The target is a DUF7079 family protein from Aeromonas.

Target sequence: MADQVTTKDLYEALSDIFIDNEVDYAHIASIARHFPLVHVEWVLFEWVAPICCTNGCSPVPPVWSGFQSELLWHDIQALLAKQKNAGLVMRFLFHLRGRCLRRVYADEWRTLSALLALE

Starting binder: LLHLYIFMMKVFLTMKHTMQARRKGIPPEDIKDWVLKQNPDITEAEVNFVQFLGEKNPHPYPKPR

The predicted pose of the binder on its target:
């Protein structure tokens, strides 16, 4: 029987965009379809991407098959606390980062959102 | 403001291109040159900076295989 899809499941699914193996967009869509599209987009670019894009900082791959769900959830909670407590300068920097990430990962979002639109 | 945006774009593009190079099987020693070819506006110093960030902030959570 299918269990309820949780927010933690959404974070883990979206993080798979940033692994070194081939990305299974159909699997990601199977999880993300349970959430409003606007929420999925926000979570991807404001919470998951800032943490997970750093897999690209090293020429030697640290993340082949996936991110640990529990540690990702913990780091997202820490990021949310920083966003909630951000002063004016940090809010501007978070906004600018979000603009950059949306531009850099636009093709990945288009791929995922096209699958979500088939529902 | 424009310089900061451009710098952030270069940093994130470098990270994305590094992952793309690894997915294509580019050996680690060749990744910098591959990334520089993908975006002529990105400098070797900027790629070195991104790799330095990776050394100081190891990526936090590979799943076990």

Every structure and binding outcome here is a computed prediction, and none comes from an experiment.

## Step 1: Arg65

The binder's Arg65, in its C-terminal loop, rests against target Trp64. What does p.Arg65Ile do?

Result: The modelled interface is about as good as before. Isoleucine meets target Val63 instead, apparently an even trade. The starting binder remains the reference, against which the next step is judged.

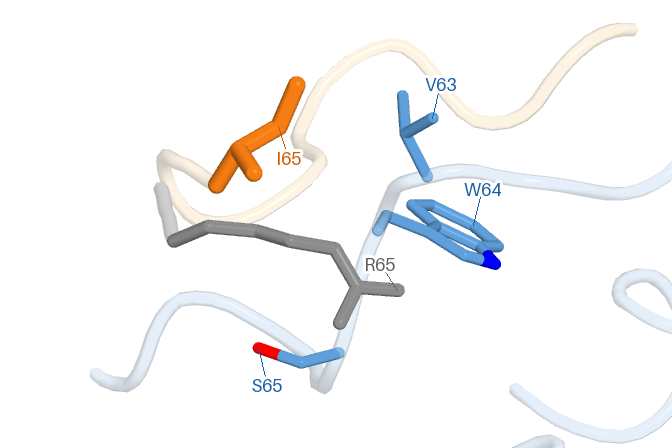
The p.Arg65Ile site, with the old side chain gray, the new one orange, and target Val63, Trp64 and Ser65 blue. Each close-up shows one of several predicted models, with close polar atoms joined by dashes; a bond that most other predictions lack is treated as absent in the text.

## Step 2: Leu1

At the binder's other end, Leu1 touches target Phe92. Does p.Leu1Met matter?

Result: The modelled interaction gets stronger, making this the reference. Methionine keeps the same partner, and binder Tyr61 gains contact with target Phe67. A flexible side chain may fit better, though the contacts offer little explanation.

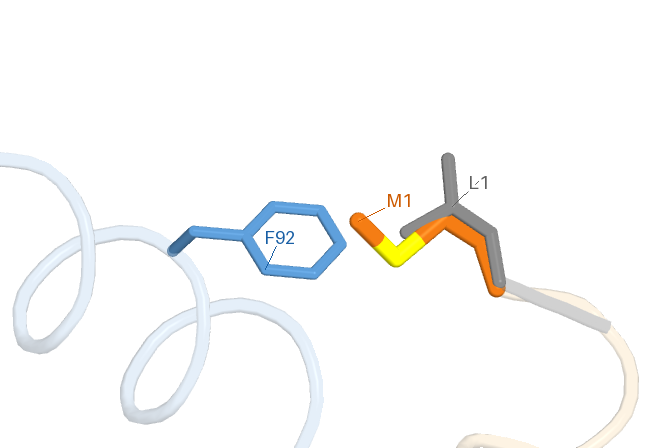
p.Leu1Met beside target Phe92.

## Step 3: Phe12, Val47, Gln51, His59

Binder Phe12, in helix 1, nestles among target Cys53, Arg97, Cys100, Leu101 and Val104. In helix 3, Val47 has no regular partner and Gln51 meets target Pro59; loop residue His59 touches target Asn55 and Phe67. What follows from p.Phe12Pro + p.Val47Ile + p.Gln51Phe + p.His59Lys?

Result: The variant underperforms in silico and is dropped. Pro12 retains only target Leu101 and Val104, and Lys59 loses histidine's partners, although Phe51 spreads over target Cys57 to Pro59. Proline may disturb the helix, but its effect is not isolated.

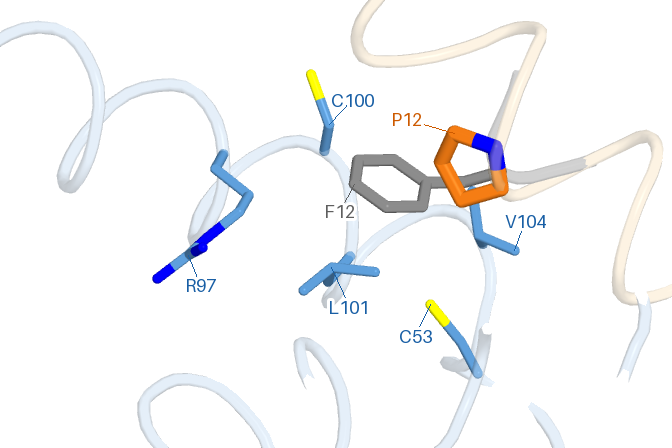
p.Phe12Pro with target Cys53, Arg97, Cys100, Leu101 and Val104.

## Step 4: Leu13, Arg22, Tyr61, Lys63

Binder Leu13 touches target Val104, while Arg22 and Lys63 form salt bridges with target Asp20 and Glu12, respectively. Loop residue Tyr61 lies against target Phe67, Leu71 and Leu72 and hydrogen-bonds to Asp75. How does p.Leu13Tyr + p.Arg22Glu + p.Tyr61Arg + p.Lys63Glu fare?

Result: The modelled interface deteriorates sharply and the binder shifts, so the reference stands. Glu22 and Arg61 find no lasting partners, while Tyr13 and Glu63 only graze the target. Reversing charges that faced acidic residues plausibly contributes.

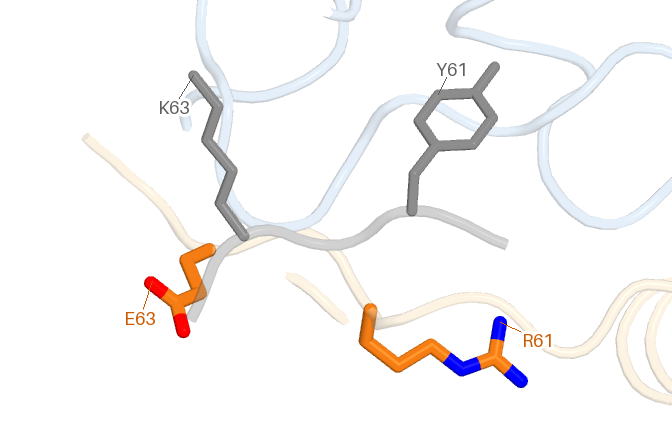
p.Tyr61Arg + p.Lys63Glu, with the old binder laid onto the new pose and no target residue near enough to draw.

## Step 5: Pro28, Tyr61

Pro28, in binder helix 2, contacts target Pro59 and Val60. Tyr61, besides its side-chain contacts, makes a backbone hydrogen bond with target Gln68. What about p.Pro28Ile + p.Tyr61Met?

Result: Little changes in silico, and neither is kept. Ile28 has proline's partners. Met61 preserves the backbone bond and contact with target Leu71 but loses Asp75, suggesting that tyrosine's hydroxyl is dispensable.

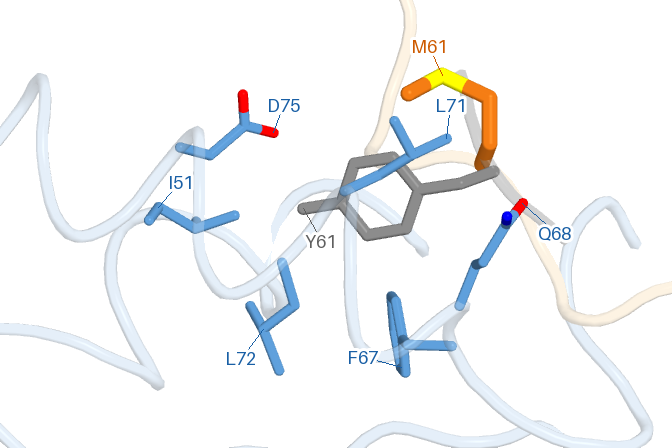
p.Tyr61Met with target Phe67, Gln68, Leu71, Leu72 and Asp75.

## Step 6: Gln51

Binder Gln51 leans on target Pro59. Does shortening it with p.Gln51Asn make a difference?

Result: The modelled interaction holds level, so glutamine stays. Asparagine merely brushes target Cys57 to Pro59; the original contact probably contributes little.

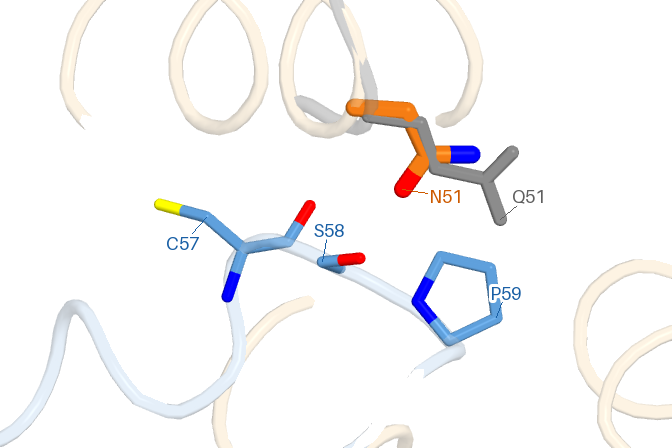
p.Gln51Asn near target Cys57, Ser58 and Pro59.

## Step 7: Met19, Pro60

Met19, in binder helix 1, covers target Phe18, Asn55 and Gly56, while loop residue Pro60 skims target Leu71. What comes of p.Met19Ile + p.Pro60Lys?

Result: The pair outperforms in silico and becomes the reference. Ile19 keeps methionine's partners, Lys60 lightly touches target Leu71 and Asp75, and binder Arg23 adds a hydrogen bond to the backbone of target Asn21. A positive charge near Asp75 may help, but either substitution could be responsible.

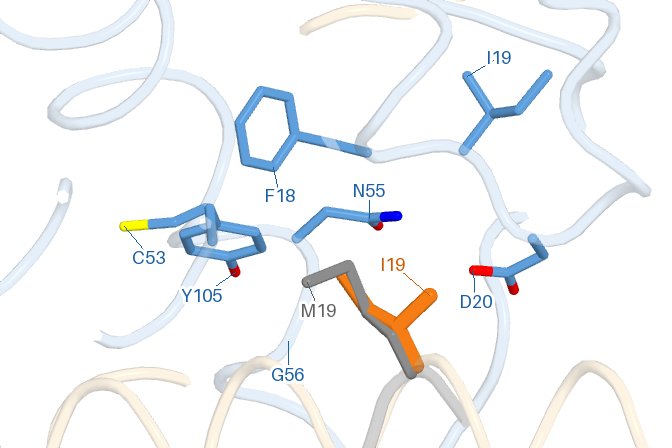
p.Met19Ile with target Phe18, Asn55 and Gly56.

## Step 8: Tyr61

Binder Tyr61 now contacts target Ile51, Phe67, Leu71, Leu72 and Asp75. How much does p.Tyr61Ile change?

Result: The modelled interface is roughly unchanged, and tyrosine is retained. Isoleucine only grazes target Thr54 and Asn55, but binder Pro62 and Lys63 pick up target Phe67 and Leu71, and Arg65 pairs with target Glu12. The loop seems to compensate by rearranging.

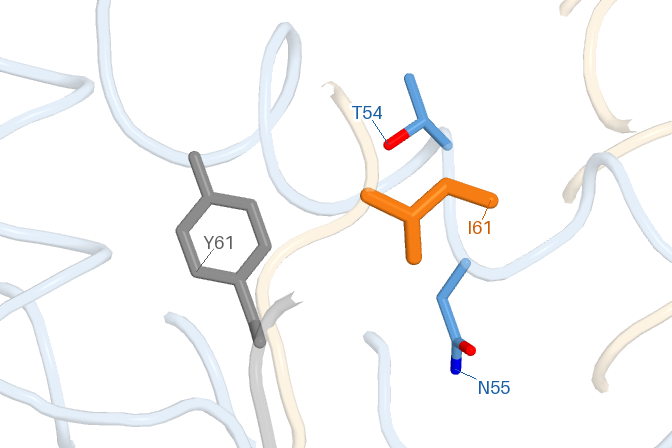
p.Tyr61Ile near target Thr54 and Asn55, with the old binder laid onto the new pose.

## Step 9: Lys16

Lys16, in binder helix 1, lies along target Val104 and Tyr105, hydrogen-bonds to the Val104 backbone and forms a salt bridge with Glu108. What happens with p.Lys16Val?

Result: The modelled interaction gets much weaker, and lysine stays. Valine touches only target Cys100, and the binder moves, with its Tyr5 sliding from target Leu96 to Val89, Met90 and Leu93. Lysine's reach and charge probably hold the helix in register.

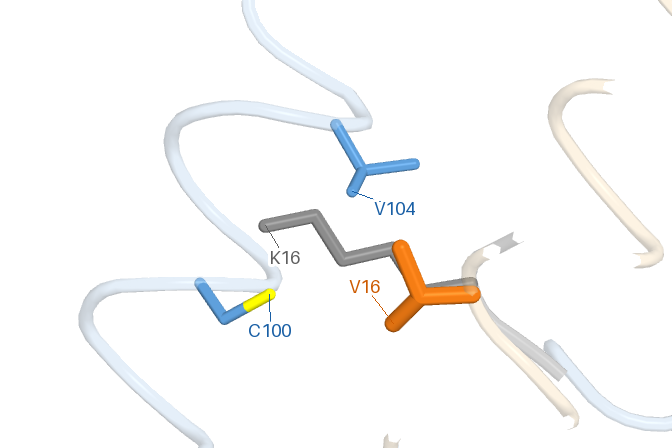
p.Lys16Val with target Cys100 and Val104, with the old binder laid onto the new pose.

## Step 10: Phe12

Binder Phe12 fills the largely hydrophobic patch around target Cys100. What does the smaller side chain of p.Phe12Leu do there?

Result: The variant performs comparably in silico and is not adopted. Leucine keeps only target Cys100 and Leu101, so partial hydrophobic coverage appears sufficient.

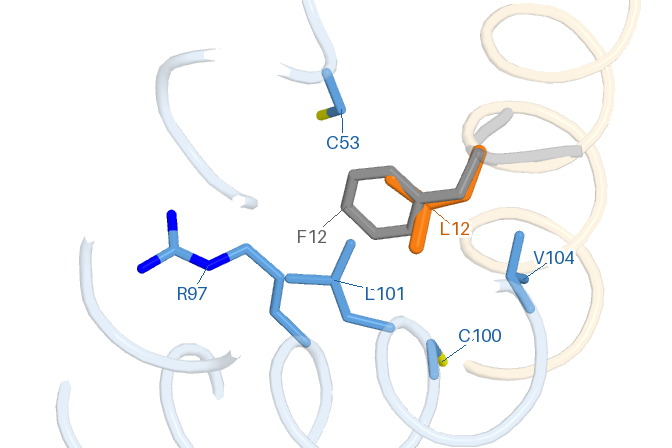
p.Phe12Leu with target Cys53, Arg97, Cys100, Leu101 and Val104.

## Step 11: Leu4, Tyr5, Thr18, Lys63

Along binder helix 1, Leu4 touches target Leu96, Tyr5 touches Leu96 and Cys100, and Thr18 touches Gly56. Binder Lys63 pairs with target Glu12. Where does p.Leu4Glu + p.Tyr5Glu + p.Thr18Gln + p.Lys63Glu lead?

Result: The modelled interface improves, and all four enter the reference. Glu5 forms salt bridges with target Arg99 and Arg103, and Gln18 hydrogen-bonds to the target's Gly56 backbone. Glu4 scarcely reaches target Leu96, and Glu63 moves onto target Trp64. The new polar bonds may outweigh the lost contacts, though no substitution earns individual credit.

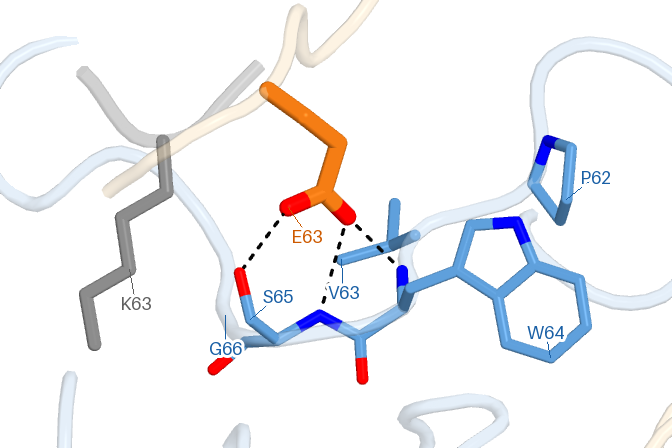
p.Lys63Glu near target Val63, Trp64 and Gly66, with the old binder laid onto the new pose.

## Step 12: Met8, Leu13, Met15, Leu53

On binder helix 1, Met8 contacts target Leu96, Arg97 and Cys100; Leu13 contacts Val104; and Met15 contacts Cys53, Gly56 and Cys57. Leu53, in helix 3, skims target Cys57. What is the effect of p.Met8Ser + p.Leu13Ser + p.Met15Ala + p.Leu53Met?

Result: This set underperforms heavily in silico and is discarded. Ser8 keeps only target Cys100, Ala15 only Gly56, and Ser13 hardly reaches Val104; Met53 remains marginal. Shrinking three hydrophobic side chains together likely strips away too much packing.

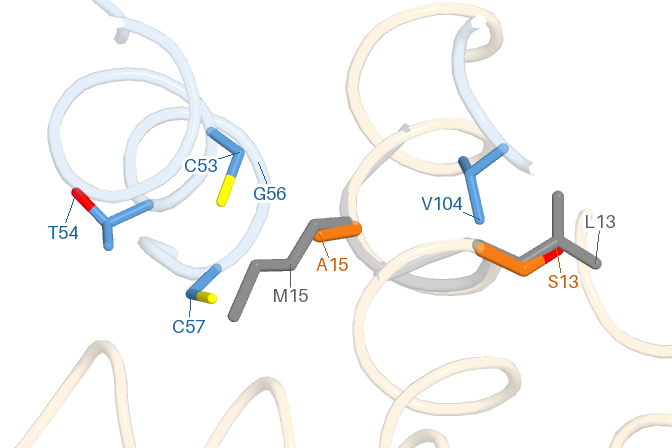
p.Met15Ala + p.Leu13Ser with target Cys53, Gly56, Cys57 and Val104.

## Step 13: Phe12

Binder Phe12 still spans its patch, from target Cys53 to Val104. How does the branched side chain of p.Phe12Ile compare?

Result: The modelled interaction is about equally strong, leaving the reference in place. Isoleucine contacts target Cys100, Leu101 and Val104. As with leucine, an aromatic ring seems optional.

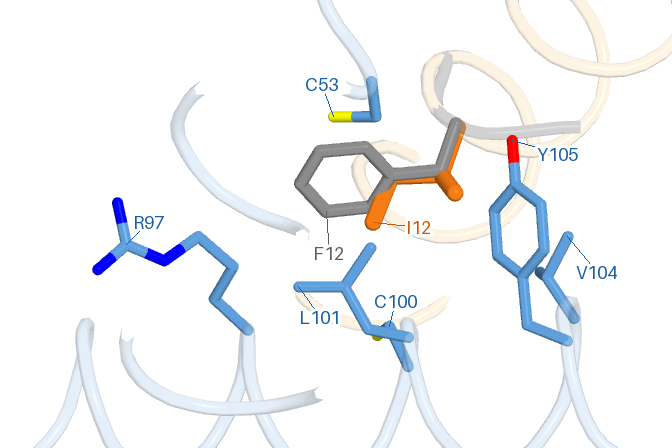
p.Phe12Ile with target Cys100, Leu101 and Val104.

## Step 14: Leu2, Glu5, Met9, Tyr61

Binder Leu2 touches target Phe92, Glu5 pairs with target Arg99 and Arg103, and Met9 meets target Cys100, Arg103 and Val104. Tyr61 sits by target Phe67 and Asp75. What does p.Leu2Val + p.Glu5Leu + p.Met9Phe + p.Tyr61Val bring?

Result: The modelled interface deteriorates, so none is kept. Val2 loses contact, Leu5 forfeits the salt bridges, Phe9 misses target Cys100, and Val61 moves to target Thr54, Asn55 and Trp64. Binder Lys60 also loses a salt bridge with target Asp75. Since position 61 tolerated other substitutions, the lost charge pairs are likelier culprits.

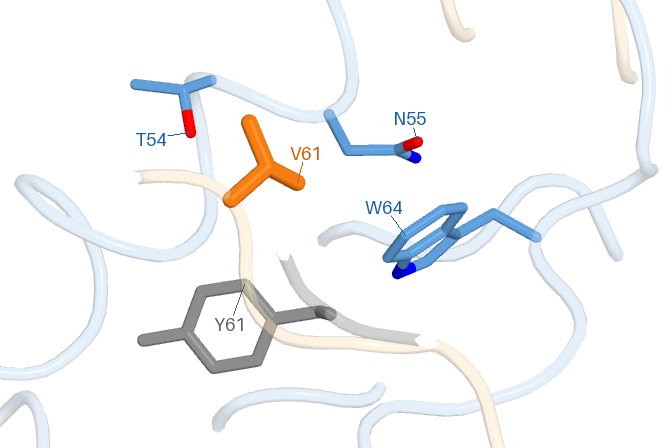
p.Tyr61Val with target Thr54, Asn55 and Trp64, with the old binder laid onto the new pose.

## Step 15: Glu5, Lys16, Gln51, Arg65

Binder Glu5 faces the target's arginines, Lys16 pairs with target Glu108, and Gln51 brushes target Cys57. Arg65 now forms salt bridges with target Glu12 and Asp16. How does p.Glu5Arg + p.Lys16Arg + p.Gln51Ala + p.Arg65Asn turn out?

Result: The modelled interaction gets weaker, and the reference holds. Arg5 brings positive charge close to target Arg99, while Ala51 and Asn65 have no steady partners. Arg16 keeps the salt bridge but not the backbone bond. Repulsion and lost charge pairs probably share the cost.

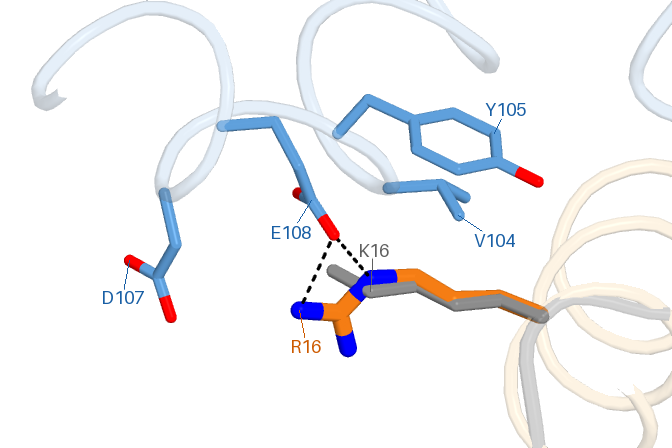
p.Lys16Arg with target Val104, Tyr105 and Glu108.

## Step 16: Lys60, Arg65

In the binder's C-terminal loop, Lys60 pairs with target Asp75, and Arg65 with target Glu12 and Asp16. What does p.Lys60Phe + p.Arg65Pro produce?

Result: The pair underperforms in silico and is set aside. Phe60 only grazes target Thr54, and Pro65 loses contact. The missing salt bridges are a likely cause; Arg65 had none when it was replaced harmlessly in step 1.

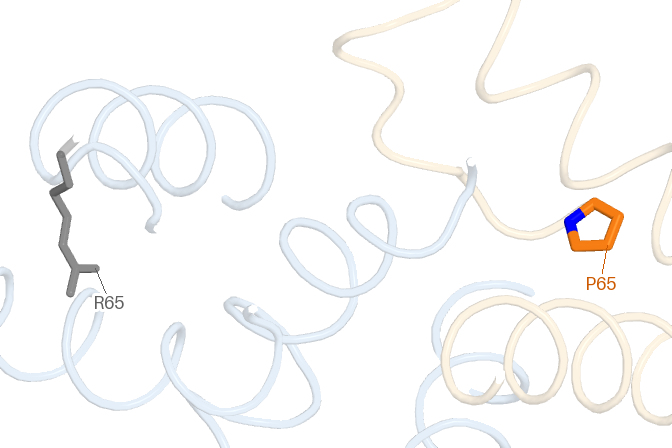
p.Lys60Phe's companion substitution p.Arg65Pro, with the old binder laid onto the new pose and no target residue near enough to draw.

## What the predictions favor

The best design comes from step 11 and far outperforms the start in silico, with a confidently predicted interface. It carries p.Leu1Met + p.Leu4Glu + p.Tyr5Glu + p.Thr18Gln + p.Met19Ile + p.Pro60Lys + p.Lys63Glu.

Final binder: MLHEEIFMMKVFLTMKHQIQARRKGIPPEDIKDWVLKQNPDITEAEVNFVQFLGEKNPHKYPEPR

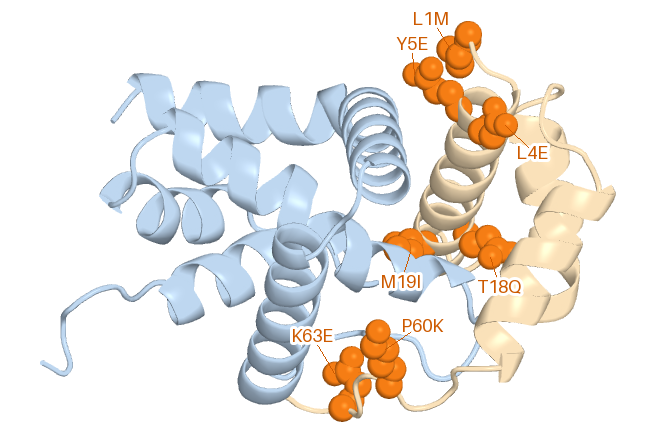
The final complex, with the target pale blue, the binder pale orange and side chains that differ from the start as orange spheres.

The predictions favor a hydrophobic face on binder helix 1, with sizeable side chains at 8, 9, 12, 13 and 15 covering the target around Cys100, Val104 and Cys57. Phenylalanine, leucine and isoleucine all serve at 12.

Around that face, they favor complementary charges. The clearest case is binder Lys16 opposite target Glu108. Support from combined substitutions extends to binder Glu5 by target Arg99 and Arg103, Arg22 by Asp20, Lys60 by Asp75, and Arg65 by Glu12 and Asp16. Binder positions 51 and 61 are more forgiving.

The models argue against valine at 16 and, less directly, against proline within helix 1, shrinking several of its hydrophobic residues together, or placing a positive charge beside the target's arginines.